The target was a bacterial MIP18 family-like domain-containing protein.

Target sequence: MTQEEKTKLESDIVDVLKTVYDPEIPVNIYDLGMVYRIEVDDDSSVDMDMTFTAPSCPAADFILEDVRTKIESLHEVKSVNINLVFEPAWDQSMMSEEARVELGFE

Starting binder: GSAIEYFREYYEVARENGLEPNQMIVLRESDGRWYLKHLDEDGNPEYVEVPEDEARRLLEAIRARR

In silico complex, binder last:
């Protein structure tokens, strides 16, 4: 892939992630700051690091399946590796300003 | 601010527990196993599986420093 193609695919991945929600939180996981890293390699493989807002998220399997399915639906994607990371621990400062307003933090 | 502070603190604790600065602990979604993720000199990720109990102990040590 060219660098321009990688940048476009990263944008498409972000758009997809903005459609993924925890069932109990009315903000998508990307604006919540749950996605720490997205990397697309020259082979159209996606490697991403993400976390959850709490140590024992009961919706974790649902969210992970939704993320994998939606990213794999992008026709340019060859493979997806999803890493759950625990450092740094998620906190509300990682949310976008829009997400903080939506949830009533500011 | 605080993200840079978190990464600096993680680095200090990881080093004290034998991790290199370019290593992090991850749980791979596809197989449910724990890995040390290491970036090589070219920035490519490499993974070495670690026992869950050791991964959890290291994460607890890192958090306890805060």
């Amino acid at each position: 892939m060219t660098q321009e193609e990688k940048t476009k695919l990263e944008s498409d991945i972000v758009d997809v992630l903005k459609t993924v929600y925890d069932p109990e939180i009315p903000v998508n996981i990307y604006d919540l700051g749950m996605v720490y890293r997205i990397e697309v390699d020259d082979d159209s493989s996606v490697d991403m690091d993400m976390t959850f807002t709490a140590p024992s998220c009961p919706a974790a399997d649902f969210i992970l399946e939704d993320v994998r399915t939606k990213i794999e639906s992008l026709h340019e994607v060859k493979s997806v590796n999803i890493n759950l990371v625990f450092e740094p621990a998620w906190d509300q400062s990682m949310m976008s300003e829009e997400a903080r307003v939506e949830l009533g933090f500011e | 601010g605080s993200a840079i502070e978190y990464f600096r603190e993680y680095y200090e604790v990881a080093r004290e527990n034998g991790l290199e600065p370019n290593q992090m602990i991850v749980l791979r979604e596809s197989d449910g196993r724990w890995y040390l993720k290491h970036l090589d000199e070219d920035g490519n990720p490499e993974y070495v599986e670690v026992p869950e109990d050791e991964a959890r102990r290291l994460l607890e040590a890192i958090r306890a420093r805060r």

All structures and changes in binding described here were computed predictions, not measurements.

Step 1 changed the binder's leucine 39 to glutamine, tyrosine 47 to threonine and arginine 63 to lysine. Predicted binding was far looser than for the start, which remained the working design. The variant could not be placed reliably on the target. Previously, binder Tyr47 had hydrogen-bonded to target Asp47, Asn81 and Asn83, binder Arg63 had formed a salt bridge with target Glu87, and binder Leu39 had only grazed target Arg37. Threonine probably lacked tyrosine's reach, but the mutations' effects could not be separated.

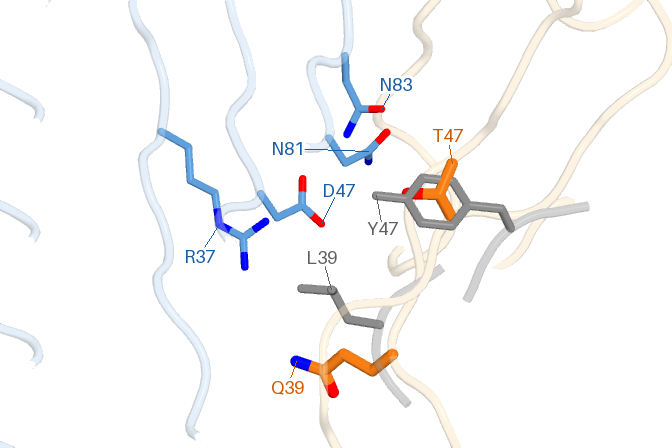
Tyrosine 47 to threonine and leucine 39 to glutamine, with old side chains gray, new ones orange, and target Arg37, Asp47, Asn81 and Asn83 blue. Only one of the repeated predictions is pictured each time, with dashes for its possible hydrogen bonds; the discussion ignores those that don't recur across predictions.

Step 2, isoleucine 4 to glutamate, gave a variant predicted to bind more strongly, and it became the working design. Neither residue, in the binder's first helix, touched the target consistently, so no direct contact explained the gain. Elsewhere, binder Tyr10 gained packing against target Pro88 and binder Lys37 a salt bridge to target Glu39, while binder Val26 and Ile62 lost contact with target Val85 and Glu87, respectively.

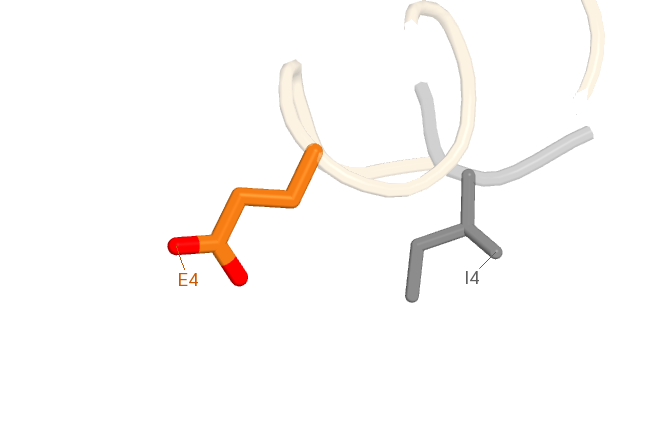
Isoleucine 4 to glutamate, with no target residue near enough to be drawn.

In step 3, leucine 27 to isoleucine, the binder's modelled hold was far weaker, and the mutation was dropped. Leu27, in the binder's first strand, had made a backbone hydrogen bond with target Leu84 and packed against target Leu84 and Phe86. No dependable complex emerged with isoleucine. As the two residues are the same size, branching next to the backbone may have disturbed this strand pairing.

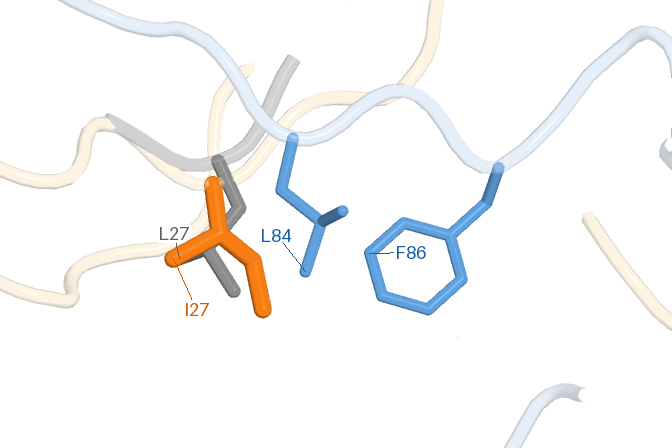
Leucine 27 to isoleucine, beside target Leu84 and Phe86.

When step 4 changed tyrosine 47 to serine, the binder was predicted to bind far worse, so tyrosine stayed. From the binder's third strand, it had rested against target Asn83 and hydrogen-bonded to target Asp47, Asn81 and Asn83. The variant had no well-defined binding position. Serine retained a hydroxyl, but presumably could neither reach those polar partners nor replace the ring's packing.

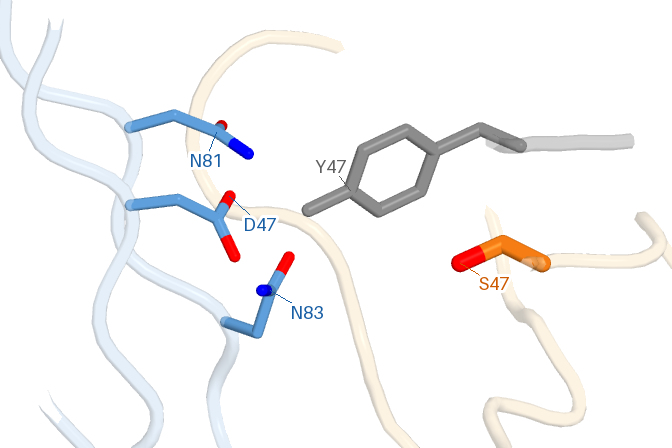
Tyrosine 47 to serine, with target Asp47, Asn81 and Asn83.

For step 5, leucine 59 to lysine, computed binding was far looser, and the working design stood. Leu59, in the binder's second helix, had lain against target Glu87. Although lysine might have paired with that acid, no credible complex was found, suggesting that the position needed hydrophobic packing more than an opposite charge.

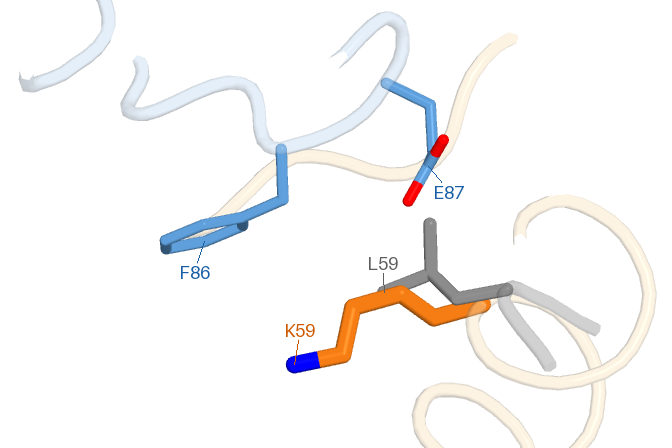
Leucine 59 to lysine, near target Phe86 and Glu87.

The step 6 variant, arginine 63 to histidine, seemed in the prediction to bind less strongly than the working design and was set aside. In the binder's second helix, histidine still packed against target Glu87, but a hydrogen bond replaced the salt bridge. A shorter, mostly neutral side chain was probably a poorer partner for the carboxylate. Binder Ile62 regained target Glu87, while the contacts gained in step 2 disappeared.

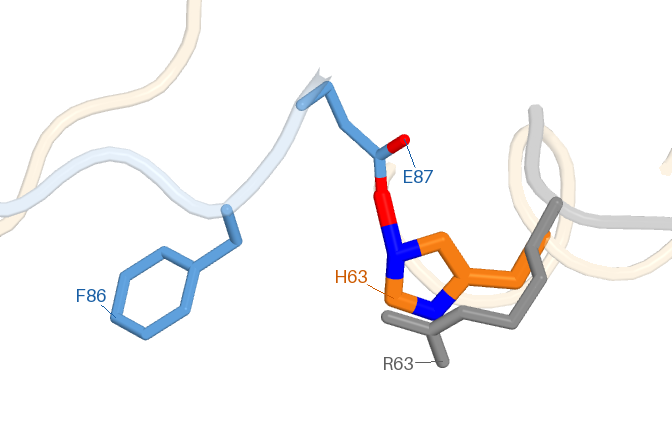
Arginine 63 to histidine, near target Phe86 and Glu87.

In step 7, lysine 37 to phenylalanine, the predicted hold was much weaker, and lysine was retained. Lys37, on the binder's second strand, had formed salt bridges with target Glu39, Asp47 and Asp49, despite the like charge of target Arg37 nearby. The variant could not be positioned with confidence, plausibly because a nonpolar ring offered this acidic patch no compensating charge.

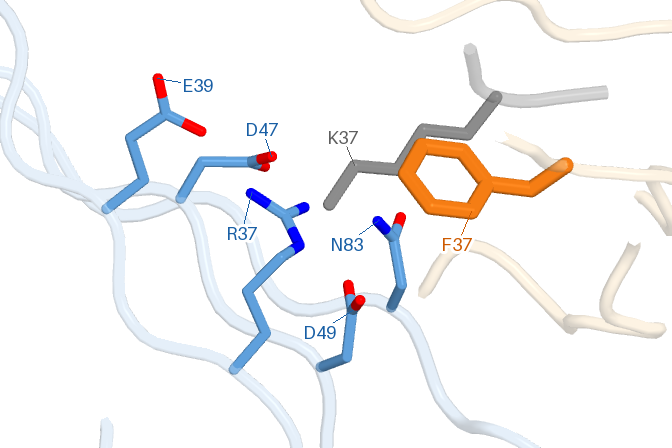
Lysine 37 to phenylalanine, with target Arg37, Glu39, Asp47, Asp49 and Asn83.

With leucine 59 changed to phenylalanine in step 8, the binder was expected to bind far worse, and the mutation was discarded. The ring touched target Phe86 as well as Glu87, but binder Lys37 lost its salt bridge to target Glu39. These contacts hardly explained so large a drop; the rigid ring may have fitted poorly.

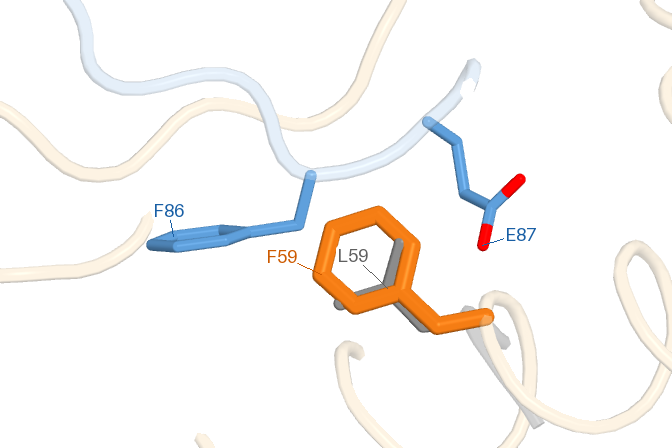
Leucine 59 to phenylalanine, beside target Phe86 and Glu87.

Step 9 combined glycine 1 to serine, leucine 27 to phenylalanine and glutamate 29 to leucine. Modelled binding was far looser, with no reliable arrangement, and the set was rejected. Binder Gly1 had made no lasting contact, whereas binder Leu27 had paired with target Leu84. Glu29, in a binder loop, had packed against target Leu64 and Ile82, made a backbone hydrogen bond with the latter and formed a salt bridge with target Arg68. Leucine could not supply that charge, though this step isolated no cause.

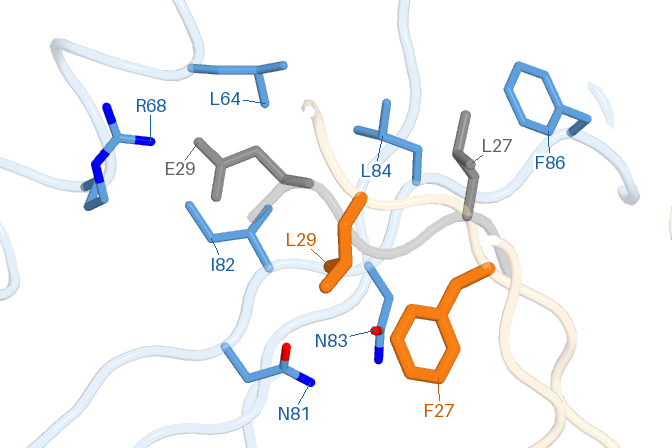
Leucine 27 to phenylalanine and glutamate 29 to leucine, with target Leu64, Arg68, Ile82, Leu84 and Phe86.

Step 10 changed tyrosine 10 to lysine, valine 26 to serine and leucine 39 to proline. This variant was computed to bind far less strongly than the working design and was not kept. Binder Tyr10 had packed against target Glu87 and Pro88, binder Val26 had touched target Asn83, and binder Leu39 had brushed target Arg37 and Glu39. No convincing complex remained. Lost packing, or proline disrupting the binder's second strand, could have been responsible.

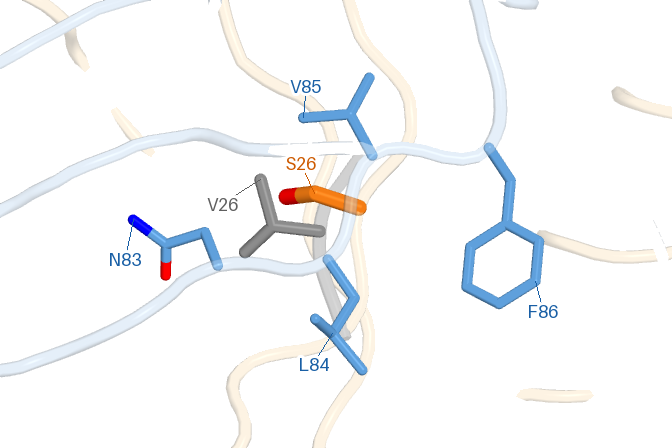
Valine 26 to serine, with target Asn83, Leu84, Val85 and Phe86.

In step 11, with leucine 27 to phenylalanine, glutamate 29 to leucine and lysine 37 to histidine, the predicted hold was far weaker, and the working design stood. The variant's placement was uncertain. Besides altering the residue paired with target Leu84, it removed the charges facing target Arg68 and the acidic patch, and any of these changes might have mattered.

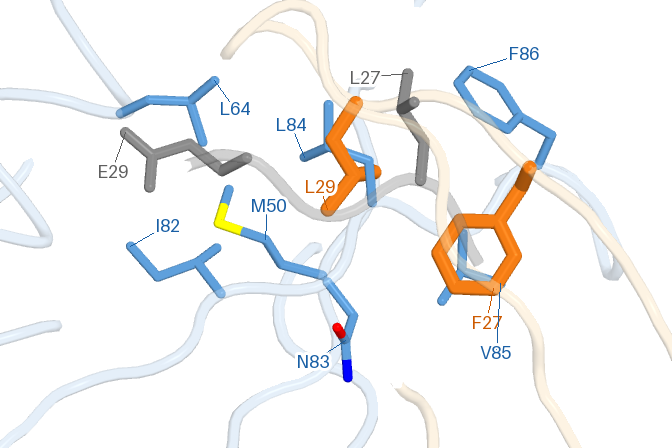
Leucine 27 to phenylalanine and glutamate 29 to leucine, with target Met50, Leu64, Ile82, Leu84 and Phe86.

When step 12 changed leucine 59 to methionine, the binder was predicted to bind better, and this became the working design. Methionine lay against target Glu87 just as leucine had, so the contacts did not explain the improvement. A flexible, uncharged chain may have settled into a space that suited neither lysine's charge nor phenylalanine's ring.

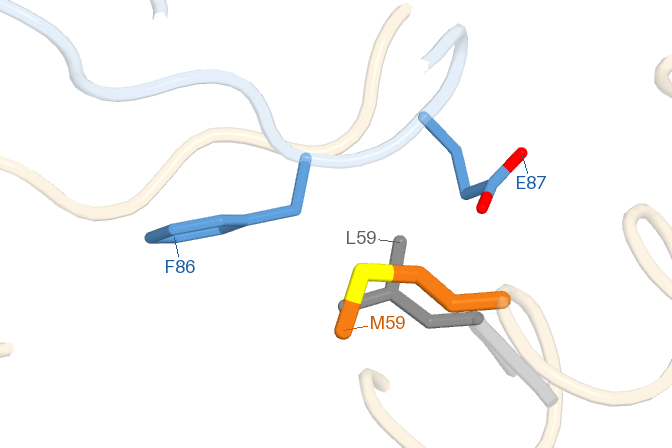
Leucine 59 to methionine, beside target Phe86 and Glu87.

For step 13, glycine 1 to serine, phenylalanine 7 to valine and leucine 27 to phenylalanine, computed binding was tighter, and all three entered the working design. Binder Ser1 now touched target Tyr30. In the binder's first helix, Val7 kept the packing against target Tyr36 and Pro88 but gave up target Met94. Binder Phe27 kept the backbone bond and packing with target Leu84, but not the contact with target Phe86.

Elsewhere, binder Ser2 and Ala3 gained packing against target Met94 and Gly33, respectively, and binder Tyr10 hydrogen-bonded to target Glu87, while binder Lys37 lost packing against target Asp49. The smaller valine may have let the helix sit closer, but no single mutation could be credited.

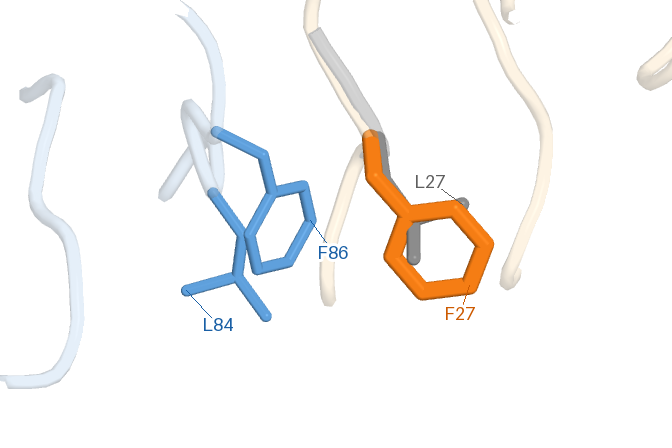
Leucine 27 to phenylalanine, beside target Leu84 and Phe86.

The step 14 variant, glutamate 29 to leucine, appeared in the model to bind far less strongly, so glutamate stayed. No trustworthy complex was obtained. Leucine might have suited target Leu64 and Ile82, but could not replace the salt bridge to target Arg68. This made the mutation a plausible contributor to the losses in steps 9 and 11.

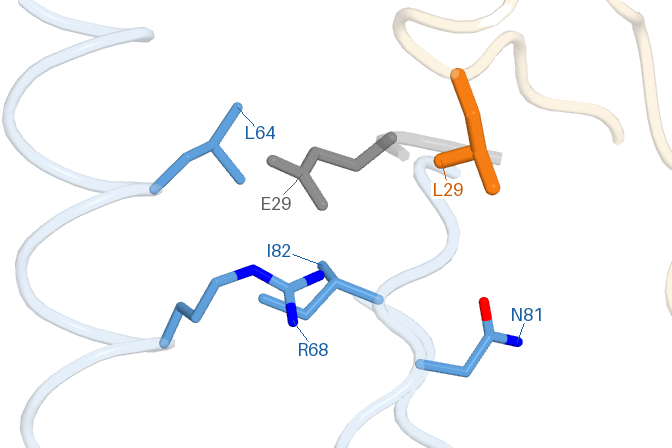
Glutamate 29 to leucine, with target Leu64, Arg68, Asn81 and Ile82.

In step 15, alanine 3 to valine, the computed hold was much weaker, and the mutation was dropped. Ala3, early in the binder's first helix, had nestled against target Gly33 and made a backbone hydrogen bond with target Met94. The variant found no clear seat on the target, perhaps because so close an approach left no room for a larger side chain.

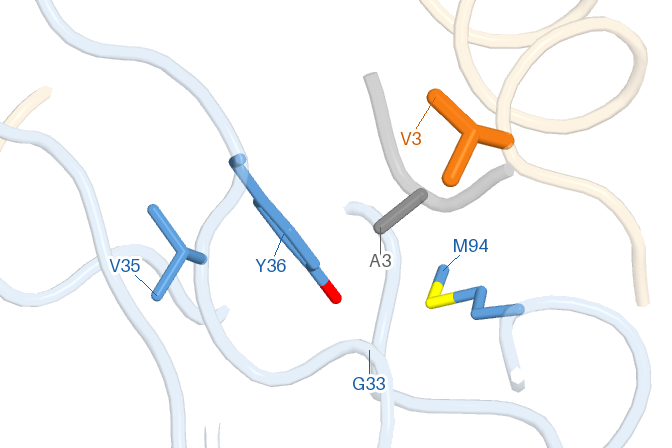
Alanine 3 to valine, with target Gly33, Val35, Tyr36 and Met94.

With glutamate 29 changed to glycine in step 16, the binder was expected to bind far worse, and the working design was unchanged. The binding position was unresolved. Glycine could in principle keep the backbone bond to target Ile82, but offered neither side-chain packing nor a charge for target Arg68. Together with the leucine result, this pointed to a need for the carboxylate.

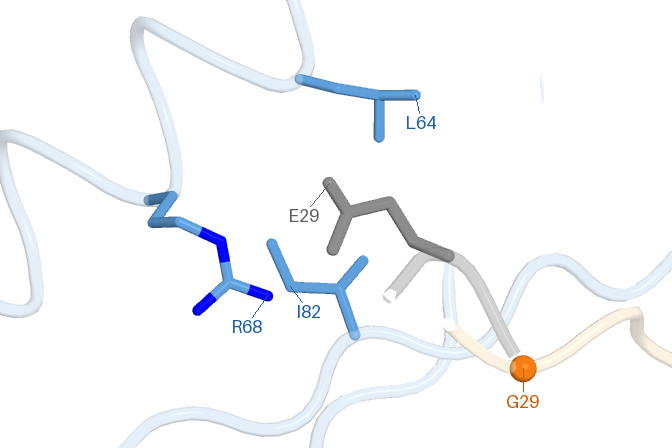
Glutamate 29 to glycine, with target Leu64, Arg68 and Ile82.

For step 17, methionine 59 to arginine, predicted binding was far looser, and methionine was retained. Arginine packed against target Phe86 instead of Glu87, forming no salt bridge. Binder Ala3 and Glu4 gained contacts with target Tyr36 and Tyr30, respectively, but binder Glu29 came near the like-charged target Glu65. Binder Ser2 and Pro45 lost their respective packing against target Met94 and Asp47, and binder Tyr47 lost its hydrogen bond to target Asn81. As with lysine, a positive charge here seemed to unsettle the wider interface.

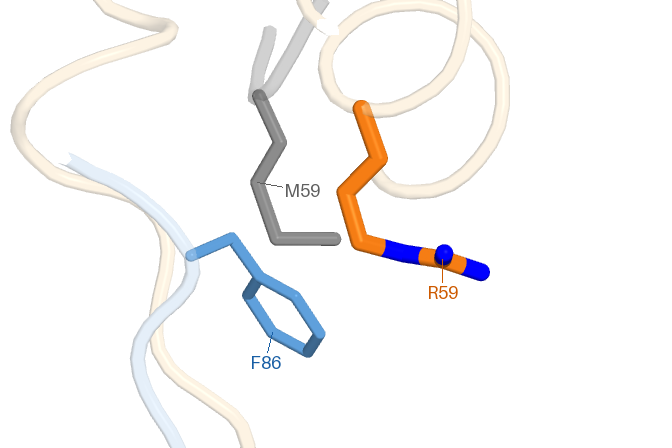
Methionine 59 to arginine, beside target Phe86.

The step 18 variant, alanine 3 to methionine, was modelled as binding far less strongly than the working design and was set aside. Where alanine had fitted against target Gly33 and Met94, methionine gave no reliable fit. Since both a branched and a flexible replacement had fared badly, size was the likely obstacle.

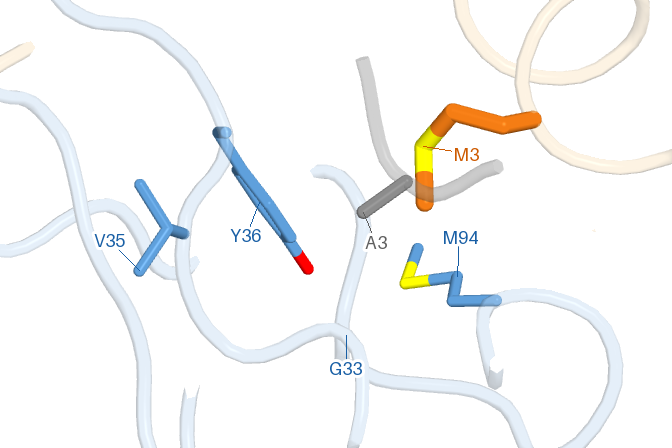
Alanine 3 to methionine, with target Gly33, Val35, Tyr36 and Met94.

In step 19, with glutamate 4 to glutamine, phenylalanine 27 to glycine and lysine 37 to asparagine, the predicted hold was far weaker, and none was kept. Binder Glu4 had by then been resting against target Tyr36, binder Phe27 had paired with target Leu84, and binder Lys37 had formed salt bridges with target Asp47 and Asp49. The variant could not be placed dependably. A floppier strand and the lost positive charge were both plausible causes, but neither was isolated.

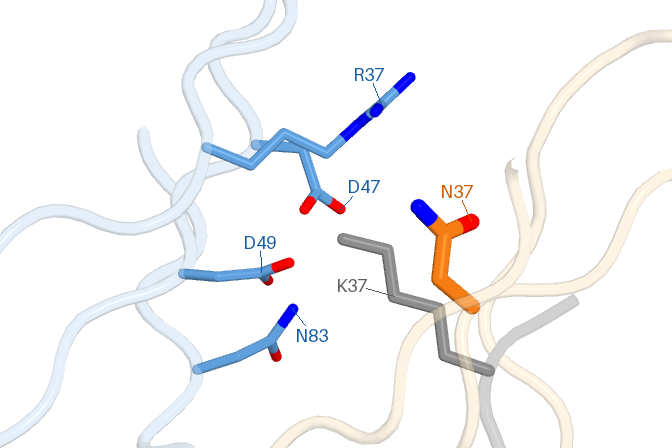
Lysine 37 to asparagine, with target Arg37, Asp47, Asp49 and Asn83.

The best design in the series came from step 13 and ranked far above the start in predicted binding. It carried glycine 1 to serine, isoleucine 4 to glutamate, phenylalanine 7 to valine, leucine 27 to phenylalanine and leucine 59 to methionine.

Final binder: SSAEEYVREYYEVARENGLEPNQMIVFRESDGRWYLKHLDEDGNPEYVEVPEDEARRLMEAIRARR

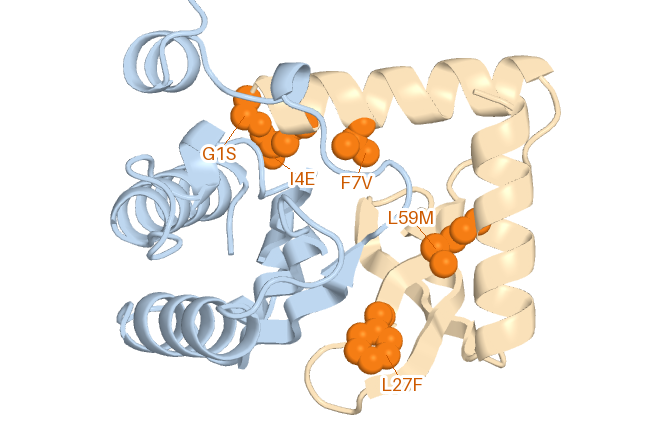
The whole final complex, with the target pale blue, the binder pale orange and the side chains that differ from the start as orange spheres.

Overall, the predictions favored a binder whose residues 27 and 29 made backbone hydrogen bonds to the target strand at Leu84 and Ile82. Leucine or phenylalanine served at binder position 27, although phenylalanine was never tested alone. Around that pairing they favored complementary charges: binder Glu29 for target Arg68, binder Lys37 for target Asp47 and Asp49, and binder Arg63 for target Glu87. Binder Tyr47 supplied the long polar reach to target Asp47, Asn81 and Asn83.

In the binder's helices, the predictions favored a small alanine at position 3 against target Gly33, and an uncharged, nonaromatic chain at 59, preferably methionine. Binder Tyr6, Val7, Tyr10 and Tyr11 covered target Pro88, though their separate contributions were untested, and glutamate outranked isoleucine at binder position 4 for no evident reason. The binder changes to avoid, by these predictions, were extra bulk at 3, isoleucine at 27, a short side chain at 47, a positive charge or aromatic ring at 59, and loss of the charge at 29, 37 or 63.